Side-chain lessons from a minibinder against a gene transfer agent family protein

A phenylalanine on a loop stood out in an otherwise largely helical site on the target, a gene transfer agent family protein from Maritimibacter. All structures and effects described here came from computed predictions, and none was measured.

Target sequence: MGKGMDPRSRKTFEADGKTWTLQFTTNALVELEEAVGKKIDAFLEAESHSLKDLRTMFWAGLIEHHPEVTQKQAGDIIDAAGGLEAIMGIINGAMTASLPEADAEDGSKGGAVGNGKAAA

Starting binder, 82 residues: MSIAEKLDEIRRKYRTEGNTLEGVIELMREASSLFQEFQRQLASGALSSLSAEEIREIRIMFYIYMLKQLIKARVLRIKESQ

Structure prediction before any mutation:
Amino acid sequence: MGKGMDPRSRKTFEADGKTWTLQFTTNALVELEEAVGKKIDAFLEAESHSLKDLRTMFWAGLIEHHPEVTQKQAGDIIDAAGGLEAIMGIINGAMTASLPEADAEDGSKGGAVGNGKAAA
Amino acid sequence: MSIAEKLDEIRRKYRTEGNTLEGVIELMREASSLFQEFQRQLASGALSSLSAEEIREIRIMFYIYMLKQLIKARVLRIKESQ
């Protein structure tokens, strides 16, 4: 059963002693639209977003793999992961995993922790 | 140009280049590169003149734009696969 998901857009992280998976799927987009009360393109074109919008976007990225998570719990997961600073690294990892591998970020190897060197 | 100003440029490019998957992918690469520069400047002390509140605001800007780009990339992939 092909789920149509692109594994390059997936990122796991640890918070509160649990492993979480962030991935934006078709189901995530449907739920995001319902949660914000707007079509997805209109939501993305908005010039500003509230803190609730920030939490809702992160929440939508969790529901494919953690369908029981509420929007409030997504906020608790952000805090448990280490707040905005920690979440930024997770989002950046999801972005780099989504990029074409040819000349993507050095972290495209998935195990570049502590290496820091390009292709030496 | 400051980190916040460079992020605003990415946001503006999104209006013209964010309507194709290829454009969003390039914007994602730019945002990731800028995020790494931000982290380097934080670690080196180059941003020590900024208050904690100003640093928090820059983090929120990265959060918003990086998530929006991830979501838009998924939207565009779905549209292209339909």

That phenylalanine was the target's F24. The binder's third helix ran past it and along a hydrophobic surface that included target L54, M57 and I91, while its second helix covered the stretch from target M88 to P100. Every substitution below was made in the binder, and each mutant was compared with the incumbent, the best design up to that point.

1. M66I was predicted to destabilize the complex. The methionine, on the third helix, had rested against target I91, N92 and M95, whereas isoleucine no longer reached N92. A shorter, branched side chain probably followed this surface less well than a long, flexible one. The starting design remained the incumbent.

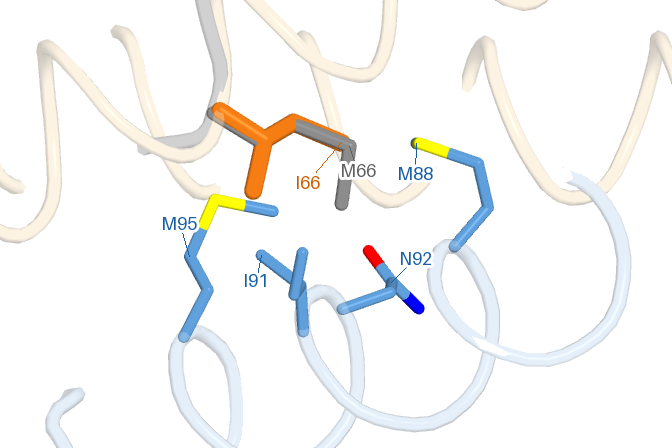
M66I beside target M88, I91, N92 and M95, with the old side chain in gray, the new one in orange and target residues in blue. These views use one predicted model apiece and draw its polar contacts as dashes; some don't hold up in repeat predictions, and the text doesn't count them.

2. R74K raised predicted affinity. Lysine kept the arginine's contacts with target F24, T25 and L29 but gave up its hydrogen bond to the F24 backbone. Elsewhere, binder F38 gained a contact with target M88. The hydrogen bond was apparently dispensable, and a slimmer side chain may have suited this partly nonpolar spot. R74K was carried forward.

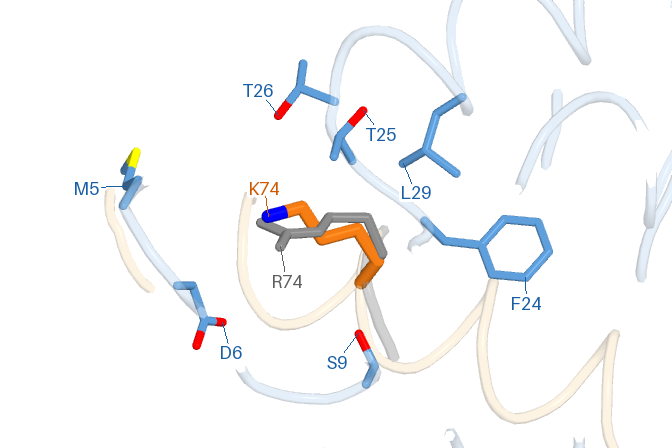
R74K near target F24, T25, T26 and L29.

3. I71D made the binder much less likely to bind, by the model. Isoleucine had sat among target F24, L32, I40, L44 and M57. The mutant could not be placed reliably, so its contacts were unknown. The likely cause was the cost of stripping water from a carboxylate and burying it among hydrophobic groups. I71 was retained.

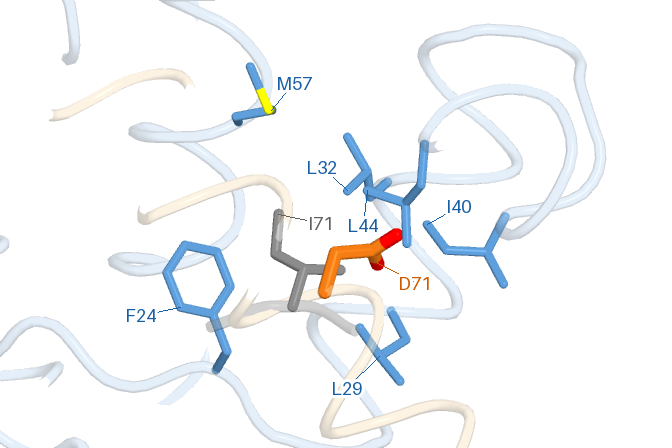
I71D, laid onto the earlier design's pose, among target F24, L32, I40, L44 and M57.

4. With K68F, predicted affinity fell sharply. Lysine had donated hydrogen bonds to the backbone of target L44 and A46 while lying against L44 and H49. Phenylalanine, which has no side-chain donor, kept only the L44 contact. Salt bridges from binder R15 to target E47 and binder K72 to target D41 also vanished, suggesting that the ring unsettled this whole polar edge. K68 stayed.

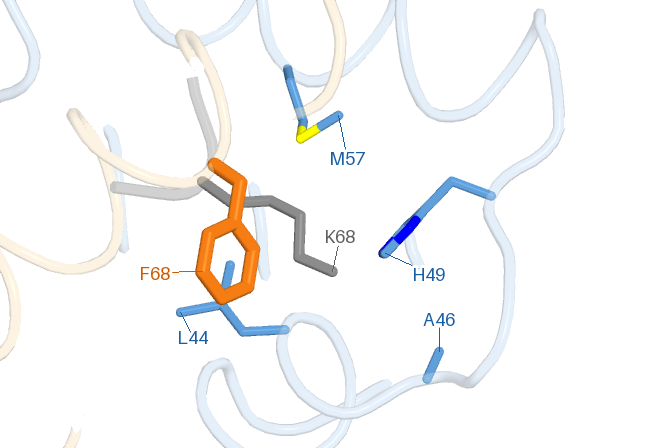
K68F with target L44, A46, H49 and M57.

5. Q36D+K72R+I78V lowered predicted affinity. At position 72, arginine traded the salt bridge with target D41 for one with E45. The smaller V78 only grazed target T26, and position 36 remained marginal. Binder M28 and R29 also lost hold of target L99, although I25 picked it up. No single substitution could be blamed, and none was kept.

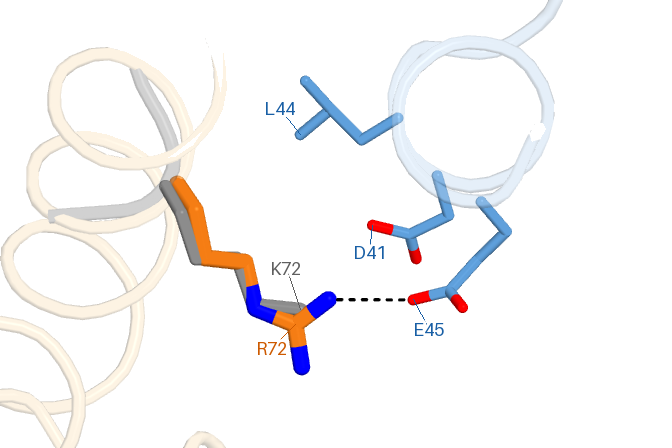
K72R with target D41, L44 and E45.

6. M28E+R29F was predicted to destabilize the complex severely. Both original residues, on the second helix, had touched target L99. E28 kept only the contact with target M95, and F29 found no lasting partner. Putting a charge against a methionine and leucine patch was a plausible cause, though the two substitutions were not separated. The incumbent stood.

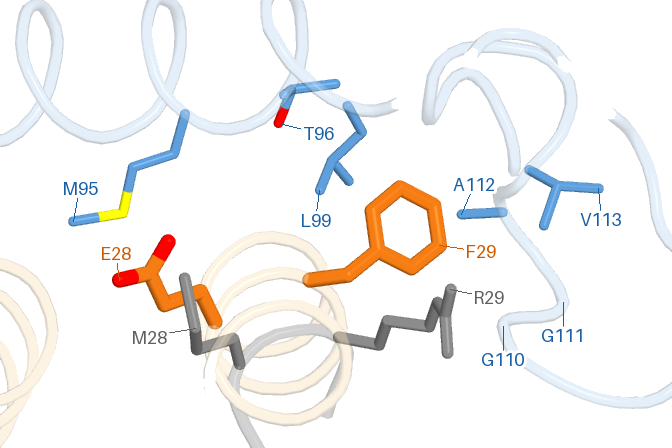
M28E+R29F near target M95, T96 and L99.

7. R56F+Y63F+L67A was predicted to stabilize the complex. R56 had lacked a regular partner, but F56 lay against target L51 and L84. F63 lost the tyrosine's hydrogen bond to the target L54 backbone and its L84 contact, yet reached F58 while keeping L54, I87 and I91. A67 touched only target I91, giving up F24 and M57, and binder I64 now met M57. Added hydrophobic coverage may have outweighed the losses, but the credit belonged to the set, which became part of the incumbent.

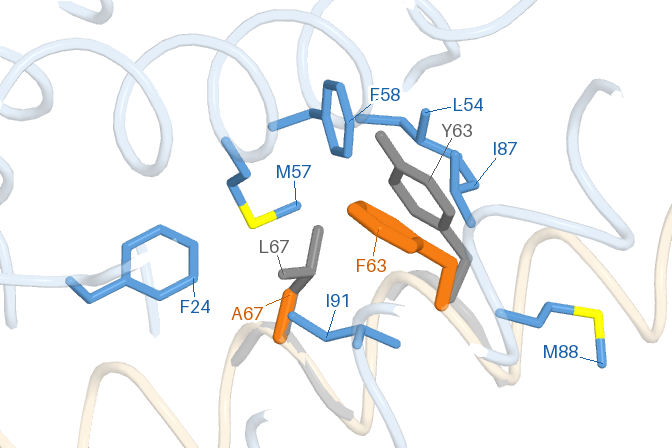
Y63F+L67A among target F24, L54, M57, F58, I87 and I91.

8. R11D+F38L left predicted affinity about the same. In the incumbent, R11 on the first helix formed a salt bridge with target E47, which aspartate could not do. L38 touched target M88 as phenylalanine had. Binder S32 and K68 lost some hydrogen bonding, while A31, M66 and L70 gained nonpolar contacts. Either the bridge mattered little or these changes offset its loss. Neither substitution was adopted.

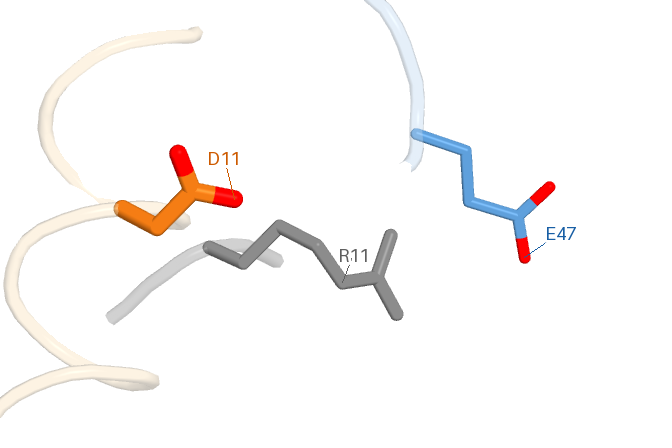
R11D beside target E47.

9. Predicted affinity was far lower for M28K+R77L. K28 touched target M95 but lost L99, as E28 had. L77 could not replace the arginine's hydrogen bond to the target S98 backbone, and the binder shifted on the target. Charges of both signs at position 28 had now accompanied large losses, hinting that it needed a nonpolar residue, although neither was tested alone. The pair was discarded.

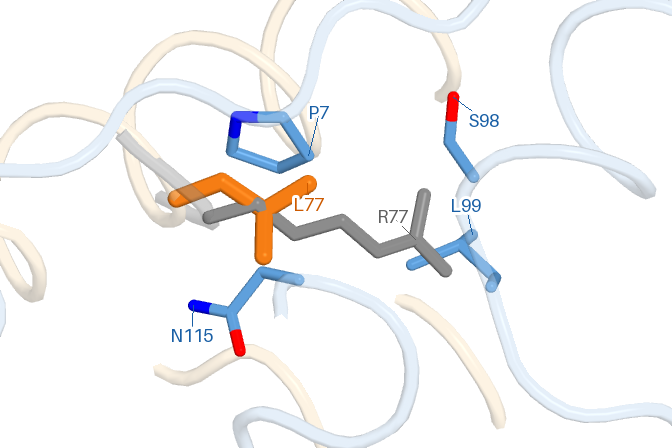
R77L near target P7, S98 and L99, with the old binder laid onto the new pose.

10. I60V+K74L made binding more likely, by the model. V60 kept the isoleucine's contacts with target L51, L54 and L84. K74 had by now been touching only target T25 and L29, and leucine added F24. Binder L70 also regained target M95. An uncharged side chain against the F24 ring was an appealing explanation, but I60V could have contributed. Both were carried forward.

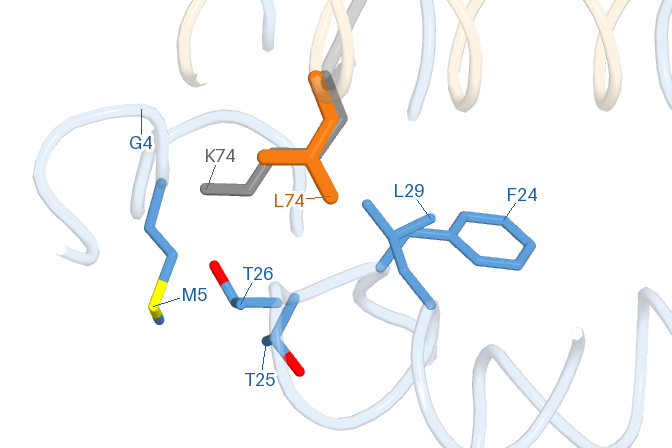
K74L against target F24, T25 and L29.

11. For N19K+I25Q+R59N, predicted affinity fell. Position 19, in a binder loop, stayed clear of the target, and Q25 added target L99 to the existing P100 contact. On the third helix, N59 still touched target L84 and M88 but lost the arginine's salt bridge with E85. That was the most evident loss, and the incumbent was unchanged.

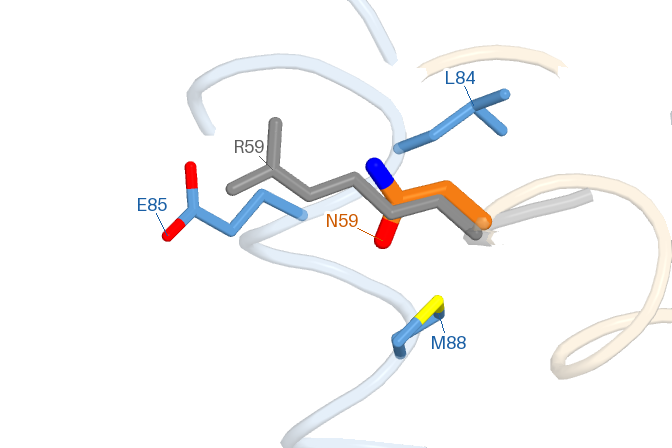
R59N with target L84, E85 and M88.

12. F35H+Q36D+L74I made little difference to predicted affinity. H35 held target M88 and N92 but not G89, and D36 merely brushed N92. I74 kept target F24 while losing T25 and L29, though binder I71 took up L29. That neighbor may have compensated, a reminder that contacts can pass between residues. The mutant was not adopted.

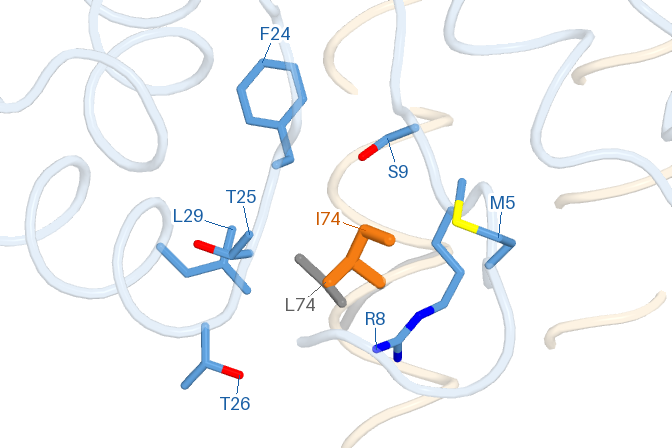
L74I near target F24, T25 and L29.

13. R15L was essentially neutral for predicted stability. R15, on the first helix, formed a salt bridge with target E47 in the incumbent, whereas leucine only skimmed E45. Exposed ion pairs compete with water and often contribute little, and binder R11 was also available to E47. R15 stayed.

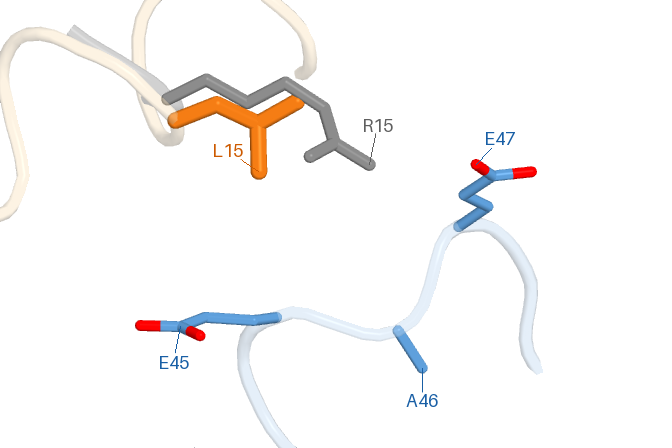
R15L near target E45, A46 and E47.

14. With I64V+Q69M, predicted affinity hardly moved. V64 preserved the contacts with target H49, L54 and M57, and position 69 remained on the fringe of M95. Binder Y14 gained a hydrogen bond to the target L44 backbone, while binder K72 lost its bridge to target D41 and R77 its bond to target S98. Those two links therefore seemed inessential in this setting. The incumbent was retained.

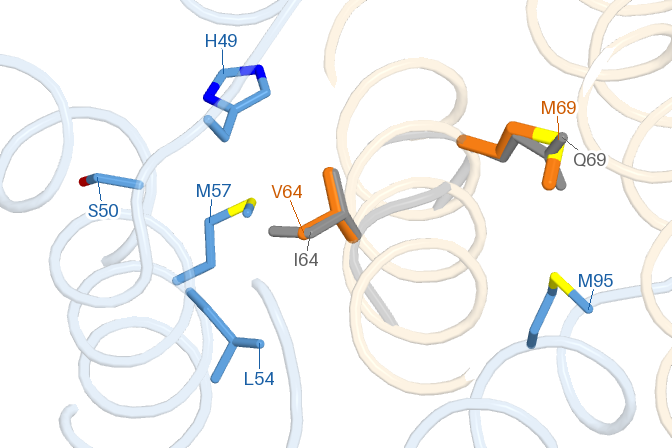
I64V+Q69M with target H49, L54, M57 and M95.

15. F56E+F63I+L74E left the binder less likely to bind, by the model. E56 lost target L51, and E74 kept only target F24. I63 gave up target F58 and I91 in exchange for L84 and M88. Two carboxylates now faced largely nonpolar surfaces and a ring had left the central patch, so any of the three could have been responsible. All were dropped.

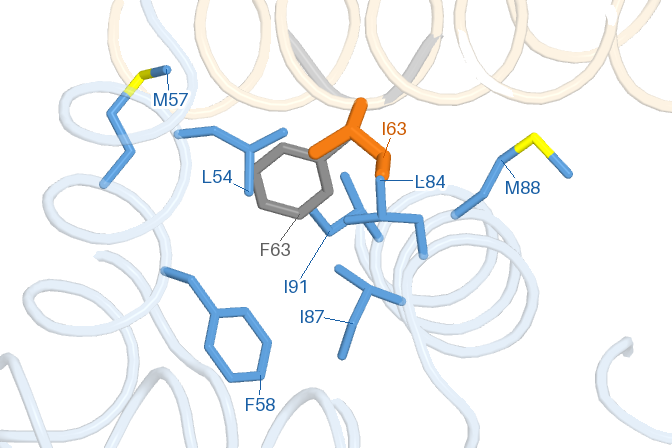
F63I among target L54, F58, L84, I87, M88 and I91.

16. R59N, this time alone, was predicted to destabilize the complex greatly. Asparagine again touched target L84 and M88 but not E85. Being short and neutral, it could not replace the arginine's ion pair, which appeared far more valuable than those with target E47. The contacts did not make clear why the loss was milder in mutant 11. R59 was kept.

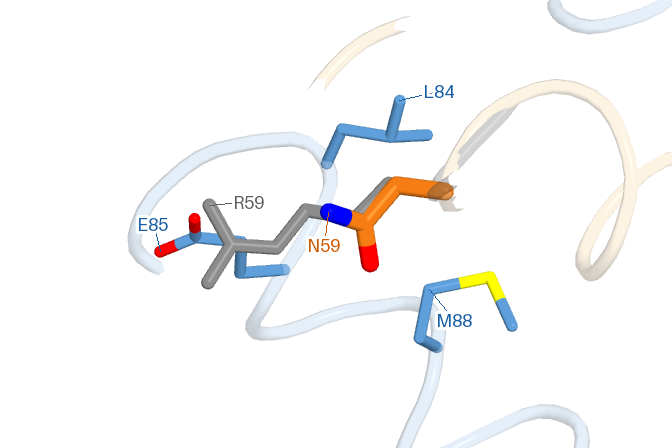
R59N beside target L84, E85 and M88.

17. Predicted affinity was lower with Q39M+L74V. Position 39 made only a glancing contact with target M88 before and after. V74 held target F24 and L29 but lost T25. Valine may have been too small, yet I74 had lost T25 and L29 without a net penalty in mutant 12, so contacts alone did not explain the result. Neither substitution was kept.

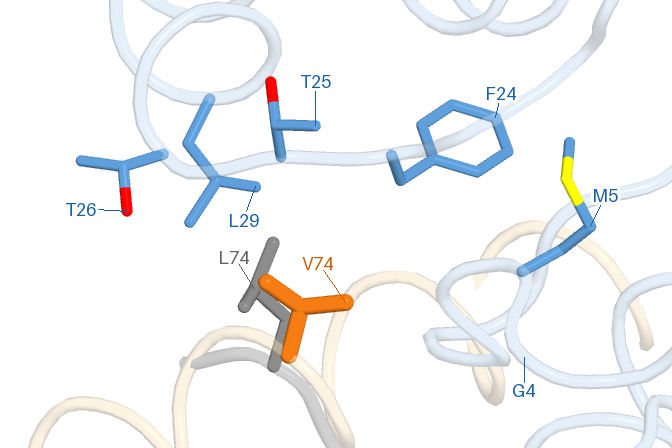
L74V near target F24, T25 and L29.

The best design overall was mutant 10, which differed from the start by R56F+I60V+Y63F+L67A+R74L. Its interface was modelled with confidence, and its predicted affinity was far higher than that of the starting binder.

Final sequence: MSIAEKLDEIRRKYRTEGNTLEGVIELMREASSLFQEFQRQLASGALSSLSAEEIFEIRVMFFIYMAKQLIKALVLRIKESQ

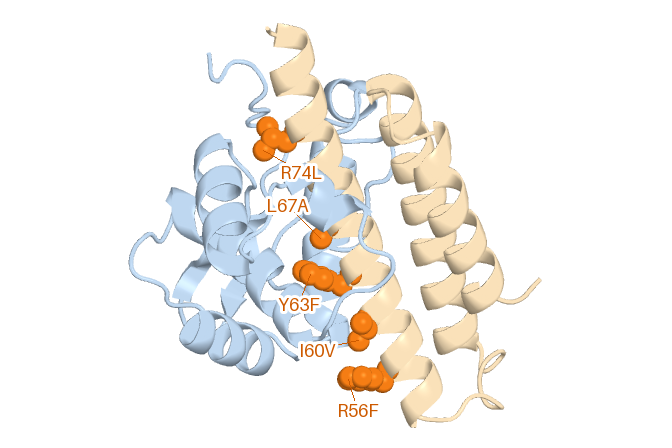
The whole final complex, with the target in pale blue, the binder in pale orange and the side chains that differ from the start as orange spheres.

For this target, the predictions favored a continuous hydrophobic face on the binder's third helix. I71 filled the pocket formed by target F24, I40, L44 and M57, and the long M66 spanned target I91, N92 and M95. With support only from combined substitutions, they also favored aromatic rings at binder 56 and 63 against the target's L51, L54, F58 and L84 region, leucine at 74 beside target F24, and methionine at 28 against target M95 and L99. Small residues were accommodated at binder 60 and 67.

Two long, positively charged binder residues stood out: R59, paired with target E85, and K68, bonded to the backbone of target L44 and A46. The first helix's salt bridges to target E47 looked individually expendable. The predictions argued against a carboxylate at binder 71, a ring at 68, asparagine at 59 and isoleucine at 66, and more tentatively against charge at 28 or acidic residues at 56 and 74.